The target was a bacterial polymerase beta nucleotidyltransferase domain-containing protein.

Target sequence: MSDLKQKLQTAAPIVFEQTPVLFAYLYGSHVKGLSHPFSDLDVAIFVEGLDTKACLDLELSLALRIDENLDHVVQSEVRVLNHLPLVVKGRILGEAQLIFSRAEDKRIEFETQVRKAYFDFLPVIHQYQNTYREKALSV

Starting nanobody, numbered sequentially along the chain: QVQLQESGGGLVQPGGSLRLSCAASGTTIKLFSYGWYRQAPGKERELVASINFLGRITYAESVEGRFTISRDNVKNTLYLQMNSLKPEDTAMYYCRDSGRPSWGQGTQVTVSS

Backbone model:
Amino acid sequence: MSDLKQKLQTAAPIVFEQTPVLFAYLYGSHVKGLSHPFSDLDVAIFVEGLDTKACLDLELSLALRIDENLDHVVQSEVRVLNHLPLVVKGRILGEAQLIFSRAEDKRIEFETQVRKAYFDFLPVIHQYQNTYREKALSV
Amino acid sequence: QVQLQESGGGLVQPGGSLRLSCAASGTTIKLFSYGWYRQAPGKERELVASINFLGRITYAESVEGRFTISRDNVKNTLYLQMNSLKPEDTAMYYCRDSGRPSWGQGTQVTVSS
Repeated sequence: MSDLKQKLQTAAPIVFEQTPVLFAYLYGSHVKGLSHPFSDLDVAIFVEGLDTKACLDLELSLALRIDENLDHVVQSEVRVLNHLPLVVKGRILGEAQLIFSRAEDKRIEFETQVRKAYFDFLPVIHQYQNTYREKALSV
Repeated sequence: QVQLQESGGGLVQPGGSLRLSCAASGTTIKLFSYGWYRQAPGKERELVASINFLGRITYAESVEGRFTISRDNVKNTLYLQMNSLKPEDTAMYYCRDSGRPSWGQGTQVTVSS
């Protein structure tokens, strides 16, 4: 995890600097210390002014670009954050480690908006989960 | 897998023109920054022209006014139009994504009388 993260952080300016990516995070098993030899490298990106098709193209192209810069020792998955559901954004940000940014003001705005909305939503999620758990335990 | 395929090189007389092409697969050219580089025998590779993801173009001083970089986003292809060619332009020409460590095989341009 630390060697791979360090290699990615060293490569990040090369990978992202001349692309529509404003900032990028590493998340998932490699951040949480749960990685194994077959774990994907999970990268989340926030992008500037792209439609859905361009976002998909960017996700695929960046995954290949990251893997090439890391000598194909892992397979990367790249996700655009911009329009993910709030629950997904909140979970990613809860474990994410920043690896690239060229727009700190926009990053702070994004993180602030998601965290405020996610904290407001968290009690609803917990209440729903508790109701489901109680139903599963009642016979 | 990303592939960049250079083509369009050849033998031409001084003052002639060539159009180089770089066909891309596995990537979307408009999303990234690309450059044409050249390497003459015994010399280091040098940047000739670049176009960034925002469309900003830069030329080496030695080719400005003679060469034109462009891209066709439908064909996913980068071009270098080379006019008023000089013997000094003789080199192997490469297209490259600035964010990737790899180089293609290139296309040879030879300018001689």

All structures and binding effects described here were computed, not measured.

Design 1 made the edits F32L/G99N/R100K and was predicted to be strongly deleterious. In the starting nanobody, F32 in CDR1 lay against target T19 and the helical residues L58, S61, L62 and R65. In CDR3, the G99 backbone hydrogen-bonded to target N69, and R100 formed a salt bridge with target E68. The variant could not be placed reliably on the target, and the loss could not be assigned to any one edit.

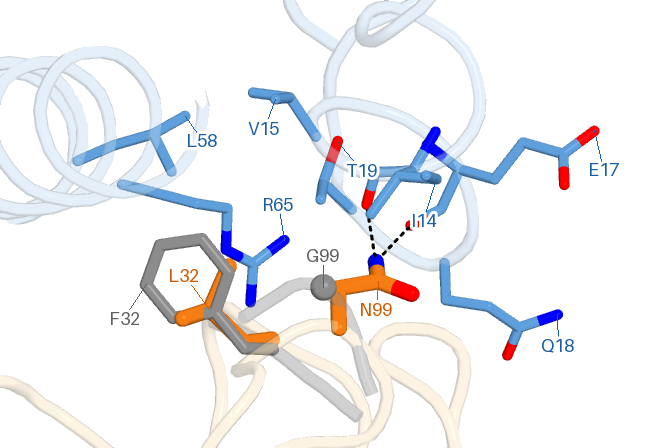
F32L and G99N near target Q18, T19, L58 and R65, with old side chains gray, new ones orange and target residues blue. Each close-up shows one of several predicted models, with close polar atoms joined by dashes; the text counts only contacts that most of the models share.

Design 2 tried F32T on the starting nanobody, and predicted affinity fell. Again the binding position was uncertain. Threonine is short and polar, and probably could not replace the nonpolar surface that phenylalanine had offered target L58 and L62.

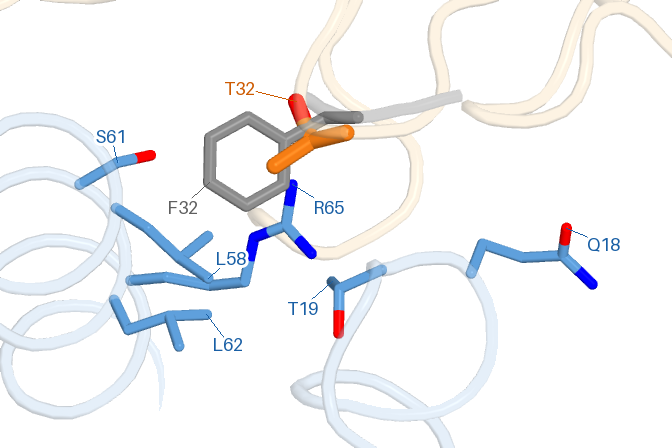
F32T with target T19, L58, S61, L62 and R65.

Design 3, S33H/F53Y/S98L, was predicted to bind more tightly and became the incumbent. In CDR2, Y53 kept the ring's contacts with the target loop Q18, T19 and P20, while its hydroxyl added a hydrogen bond to target R102. H33 in CDR1 still rested against target Q18 but gave up the serine's hydrogen bonds to it, and binder N52 formed one instead. L98 in CDR3 only grazed target I14. The added hydroxyl was a plausible contributor, though the edits were not separated.

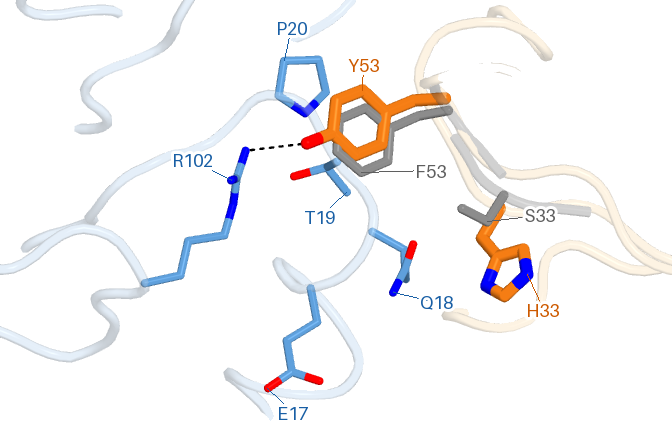
F53Y and S33H beside target Q18, T19, P20 and R102.

Design 4 added F32L alone, which was predicted to be beneficial, and it replaced the incumbent. Of the phenylalanine's broad footprint, leucine retained only target R65, while neighboring binder L31 gained contact with target A54. Leucine may have stayed hydrophobic enough for the site while letting CDR1 settle better against the helix. The result also suggested that design 1 had suffered from its CDR3 edits, although the backgrounds differed.

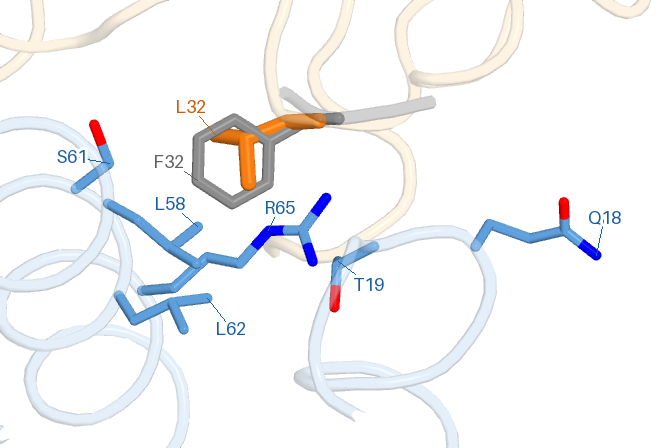
F32L among target T19, L58, S61, L62 and R65.

With G99T, design 5, predicted affinity fell sharply. Threonine preserved the backbone hydrogen bond to target N69, touched target V15 and R65, and hydrogen-bonded to R65. Elsewhere, binder T28 traded its backbone bond to target S61 for a bond to D57, and binder S102 lost its bond to target E68. Together with the asparagine in design 1, this suggested that a side chain here disturbed the fit, even when it made contacts of its own.

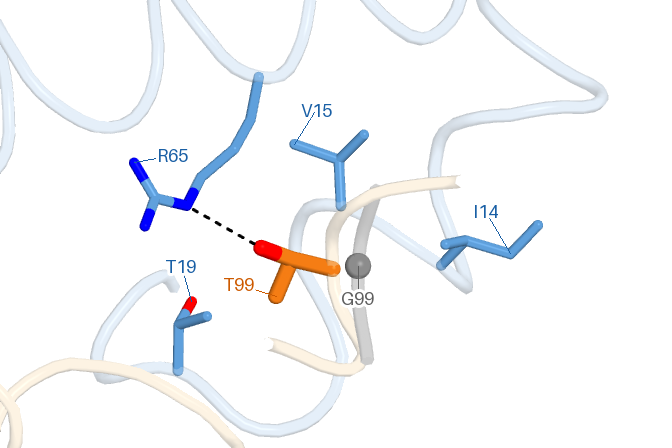
G99T with target I14, V15, T19 and R65.

Design 6 combined G26S/L32M/S102V and was expected to reduce affinity. In CDR1, S26 lost the glycine's marginal contact with target L64, while M32 reached target S61 and L62 as well as R65. In CDR3, valine could not make the hydrogen bond that S102 had made to target E68. That missing bond was one possible cause, but none of the edits was isolated.

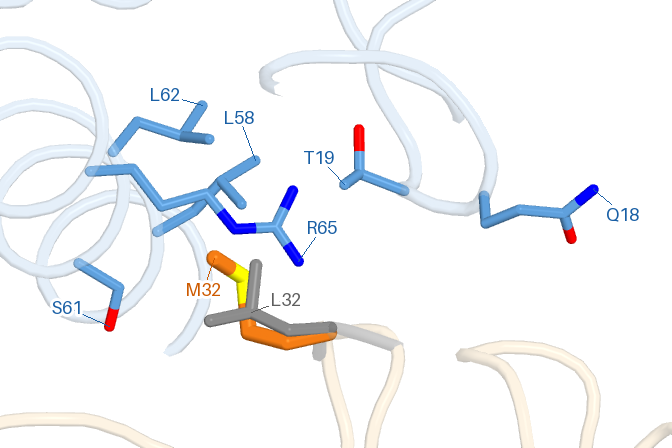
L32M next to target S61, L62 and R65.

Design 7, T28S/Y53F/P101S, was predicted to bind much more weakly. F53 still covered the target loop but had no hydroxyl for target R102. In CDR1, S28 hydrogen-bonded to target D57, and the backbone bond to S61 disappeared. In CDR3, S101 replaced the proline's packing against target E68 and N69 with a backbone hydrogen bond to E68. The new bonds apparently did not make up for these combined losses.

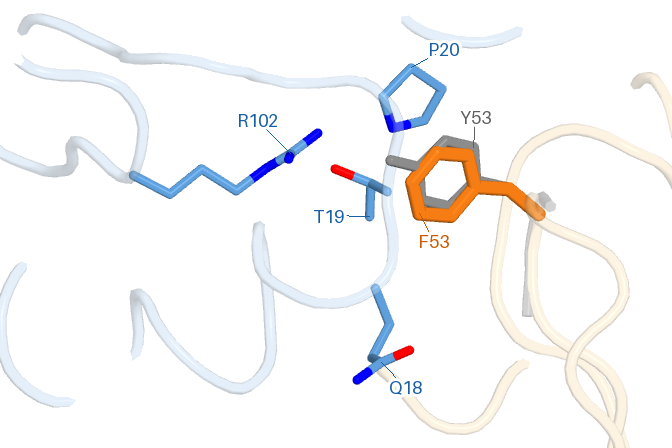
Y53F with target Q18, T19, P20 and R102.

L98V, in design 8, was predicted to be deleterious. Both side chains only brushed target I14, so direct contact explained little. Farther away, binder T28 again switched from target S61 to D57, and binder L31 lost target L58. The shorter, beta-branched valine may have changed the shape of CDR3 and with it the seating of the nanobody.

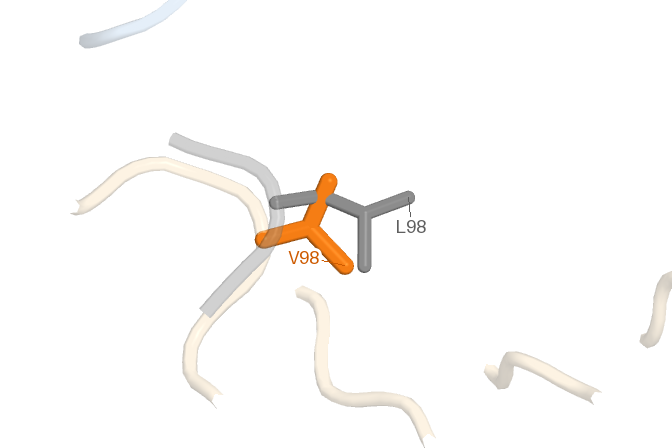
L98V, with no target residue close enough to be drawn.

Design 9 carried Y53S/D97G/L98D, and predicted affinity dropped steeply. No dependable binding position emerged. The edits removed the ring lying on the target loop, removed the carboxylate that paired CDR3 residue D97 with target R65, and put a charge near hydrophobic target I14. Any of these could have contributed.

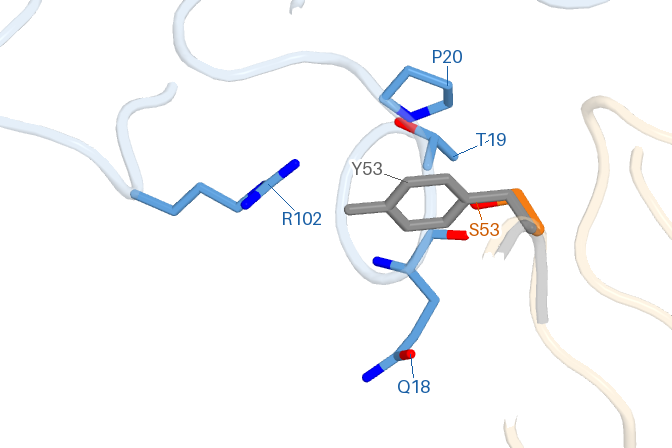
Y53S laid onto the earlier design's pose, with target Q18, T19, P20 and R102.

Design 10 tested L31V and was predicted to bind more weakly. Leucine at this CDR1 position had spanned target A54, D57 and L58, whereas valine touched only L58. Both are hydrophobic, so the difference probably lay in leucine's longer reach along the helix.

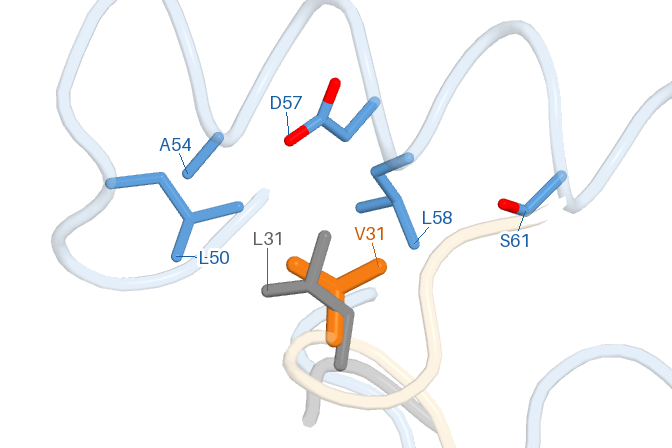
L31V facing target A54, D57 and L58.

T28D, design 11, was expected to reduce affinity. Threonine had rested against target D57 while its backbone hydrogen-bonded to target S61. Aspartate lost that bond and brought its negative charge close to that of D57. Repulsion was a likely penalty, and the lost S61 bond echoed the serine variant in design 7.

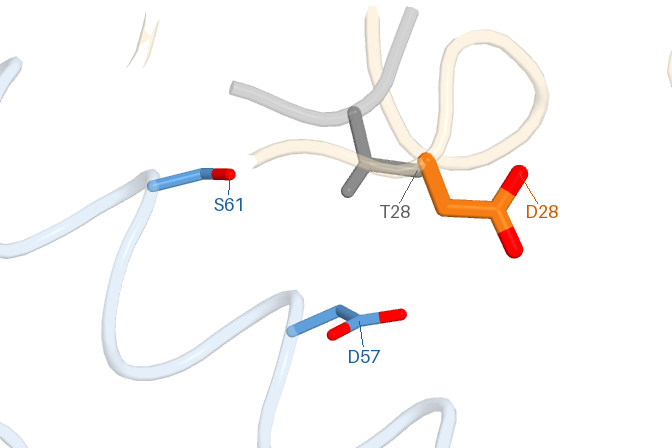
T28D beside target D57 and S61.

Design 12 introduced Y34W, was expected to enhance affinity, and became the incumbent. Neither aromatic residue at this CDR1 position made lasting contact with the target. Binder L32 gained contact with target T19, but that had also happened in several designs predicted to bind more weakly. The larger ring may have supported the binding loops from within, although the contacts did not establish a cause.

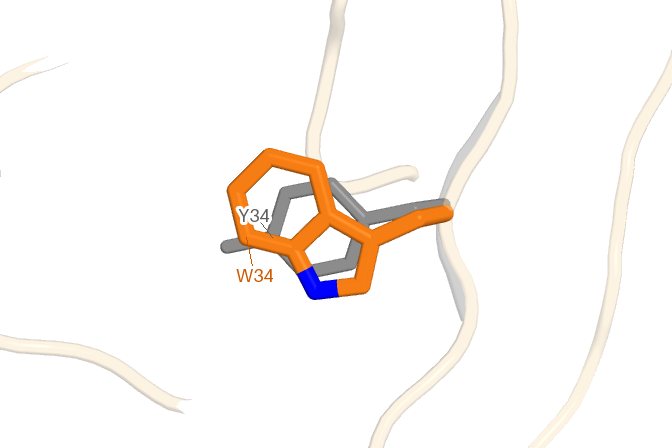
Y34W, with no target residue near enough to be shown.

Predicted affinity fell with P101R in design 13. Arginine hydrogen-bonded to target E68, stayed against N69 and formed a salt bridge with D71, while binder T27 gained a hydrogen bond to target S61. These gains did not account for the outcome. Proline restricts the backbone and may have held CDR3 in a useful shape, which neither arginine here nor serine in design 7 would do.

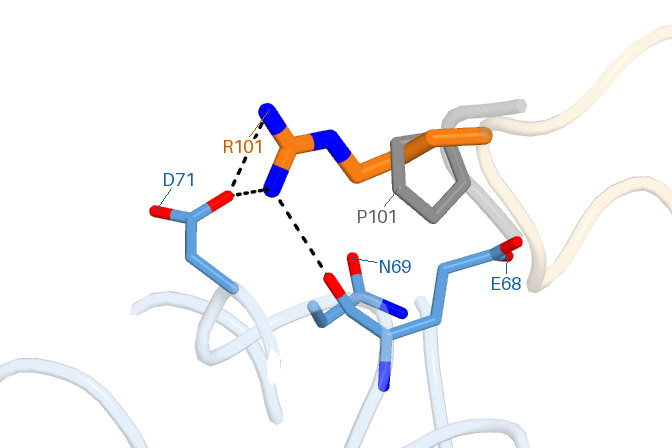
P101R with target E68, N69 and D71.

Design 14, Y53L, was predicted to be highly deleterious. In the incumbent, Y53 covered target Q18, T19 and P20 and by now hydrogen-bonded to target E48 as well as R102. With leucine, the nanobody had no well-defined position on the target. Hydrophobic bulk alone seemed unable to replace a flat ring with a polar tip.

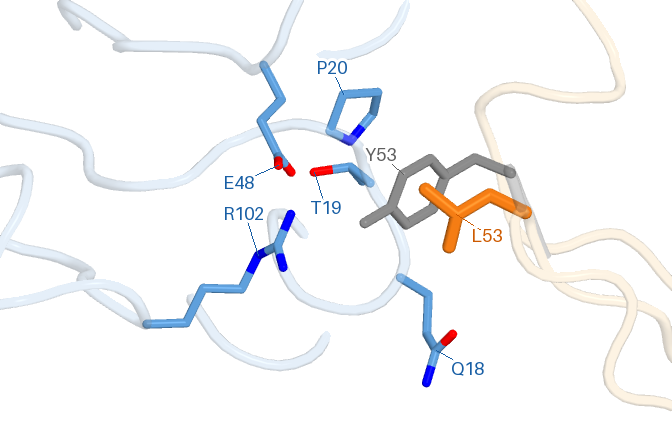
Y53L near target Q18, T19, P20, E48 and R102.

For Y53F/L98I/S102V, design 15, predicted affinity fell by a large margin. F53 kept the loop packing but lost the bonds to target E48 and R102. I98 remained on the fringe of target I14, and V102 touched target E68 without the serine's hydrogen bonds. No edit was isolated, but the result agreed with designs 6 and 7, each of which had removed one of these hydroxyls.

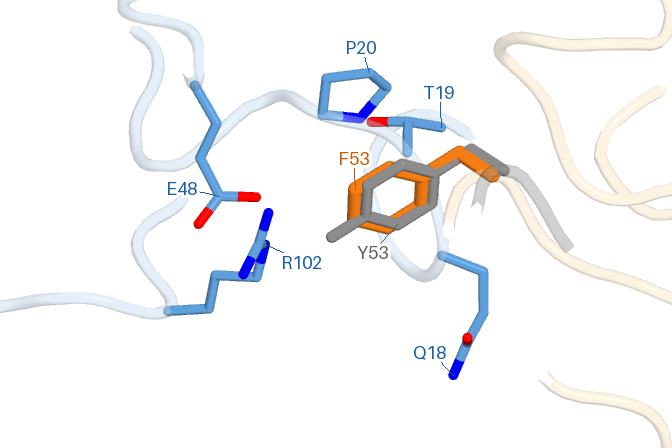
Y53F with target Q18, T19, P20, E48 and R102.

Design 16 made the edit D97N and was predicted to bind far more weakly, with no reliable placement on the target. Asparagine is nearly the size of aspartate but is neutral and cannot form the salt bridge with target R65. This pointed to the charge itself as important, consistent with the glycine variant in design 9.

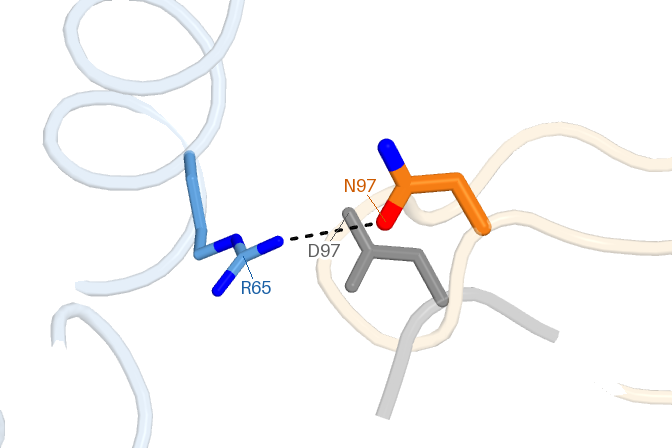
D97N with target R65.

Design 12 was the best overall, carrying F32L/S33H/Y34W/F53Y/S98L. It was predicted to bind much more tightly than the starting nanobody, and its interface was modelled with confidence.

Final sequence: QVQLQESGGGLVQPGGSLRLSCAASGTTIKLLHWGWYRQAPGKERELVASINYLGRITYAESVEGRFTISRDNVKNTLYLQMNSLKPEDTAMYYCRDLGRPSWGQGTQVTVSS

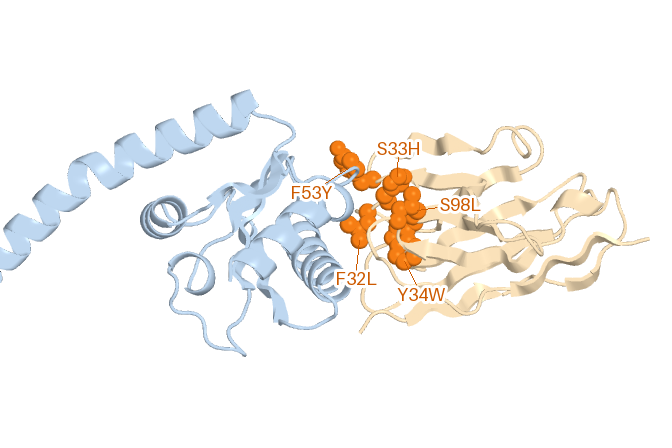
The final complex, with the target pale blue, the binder pale orange and the side chains that differ from the start as orange spheres.

The predictions favored a binder that held both the target's Q18–P20 loop and its helical surface from A54 to N69. At the loop, they favored tyrosine at binder position 53, with its ring on the loop and its hydroxyl toward target E48 and R102. Binder H33 and N52 met target Q18 alongside it. On the helix, they favored leucine at binder position 31 against target A54 and L58, leucine at 32 against R65, and neutral threonine at 28 near D57 and S61.

In CDR3, the clearest preferences were a negative charge at 97 for target R65, glycine at 99 and proline at 101. Binder R100 and S102 supplied a positive charge and a hydroxyl for target E68, though neither was edited alone. W34 and L98 were favored despite little or no direct contact.

The predictions argued against an acid next to target D57, a neutral residue at binder position 97, shorter side chains at 31 and 98, threonine at 32, and loss of the tyrosine at 53. They also argued against replacing G99 or P101 for extra contacts, which came with weaker predicted binding at both positions.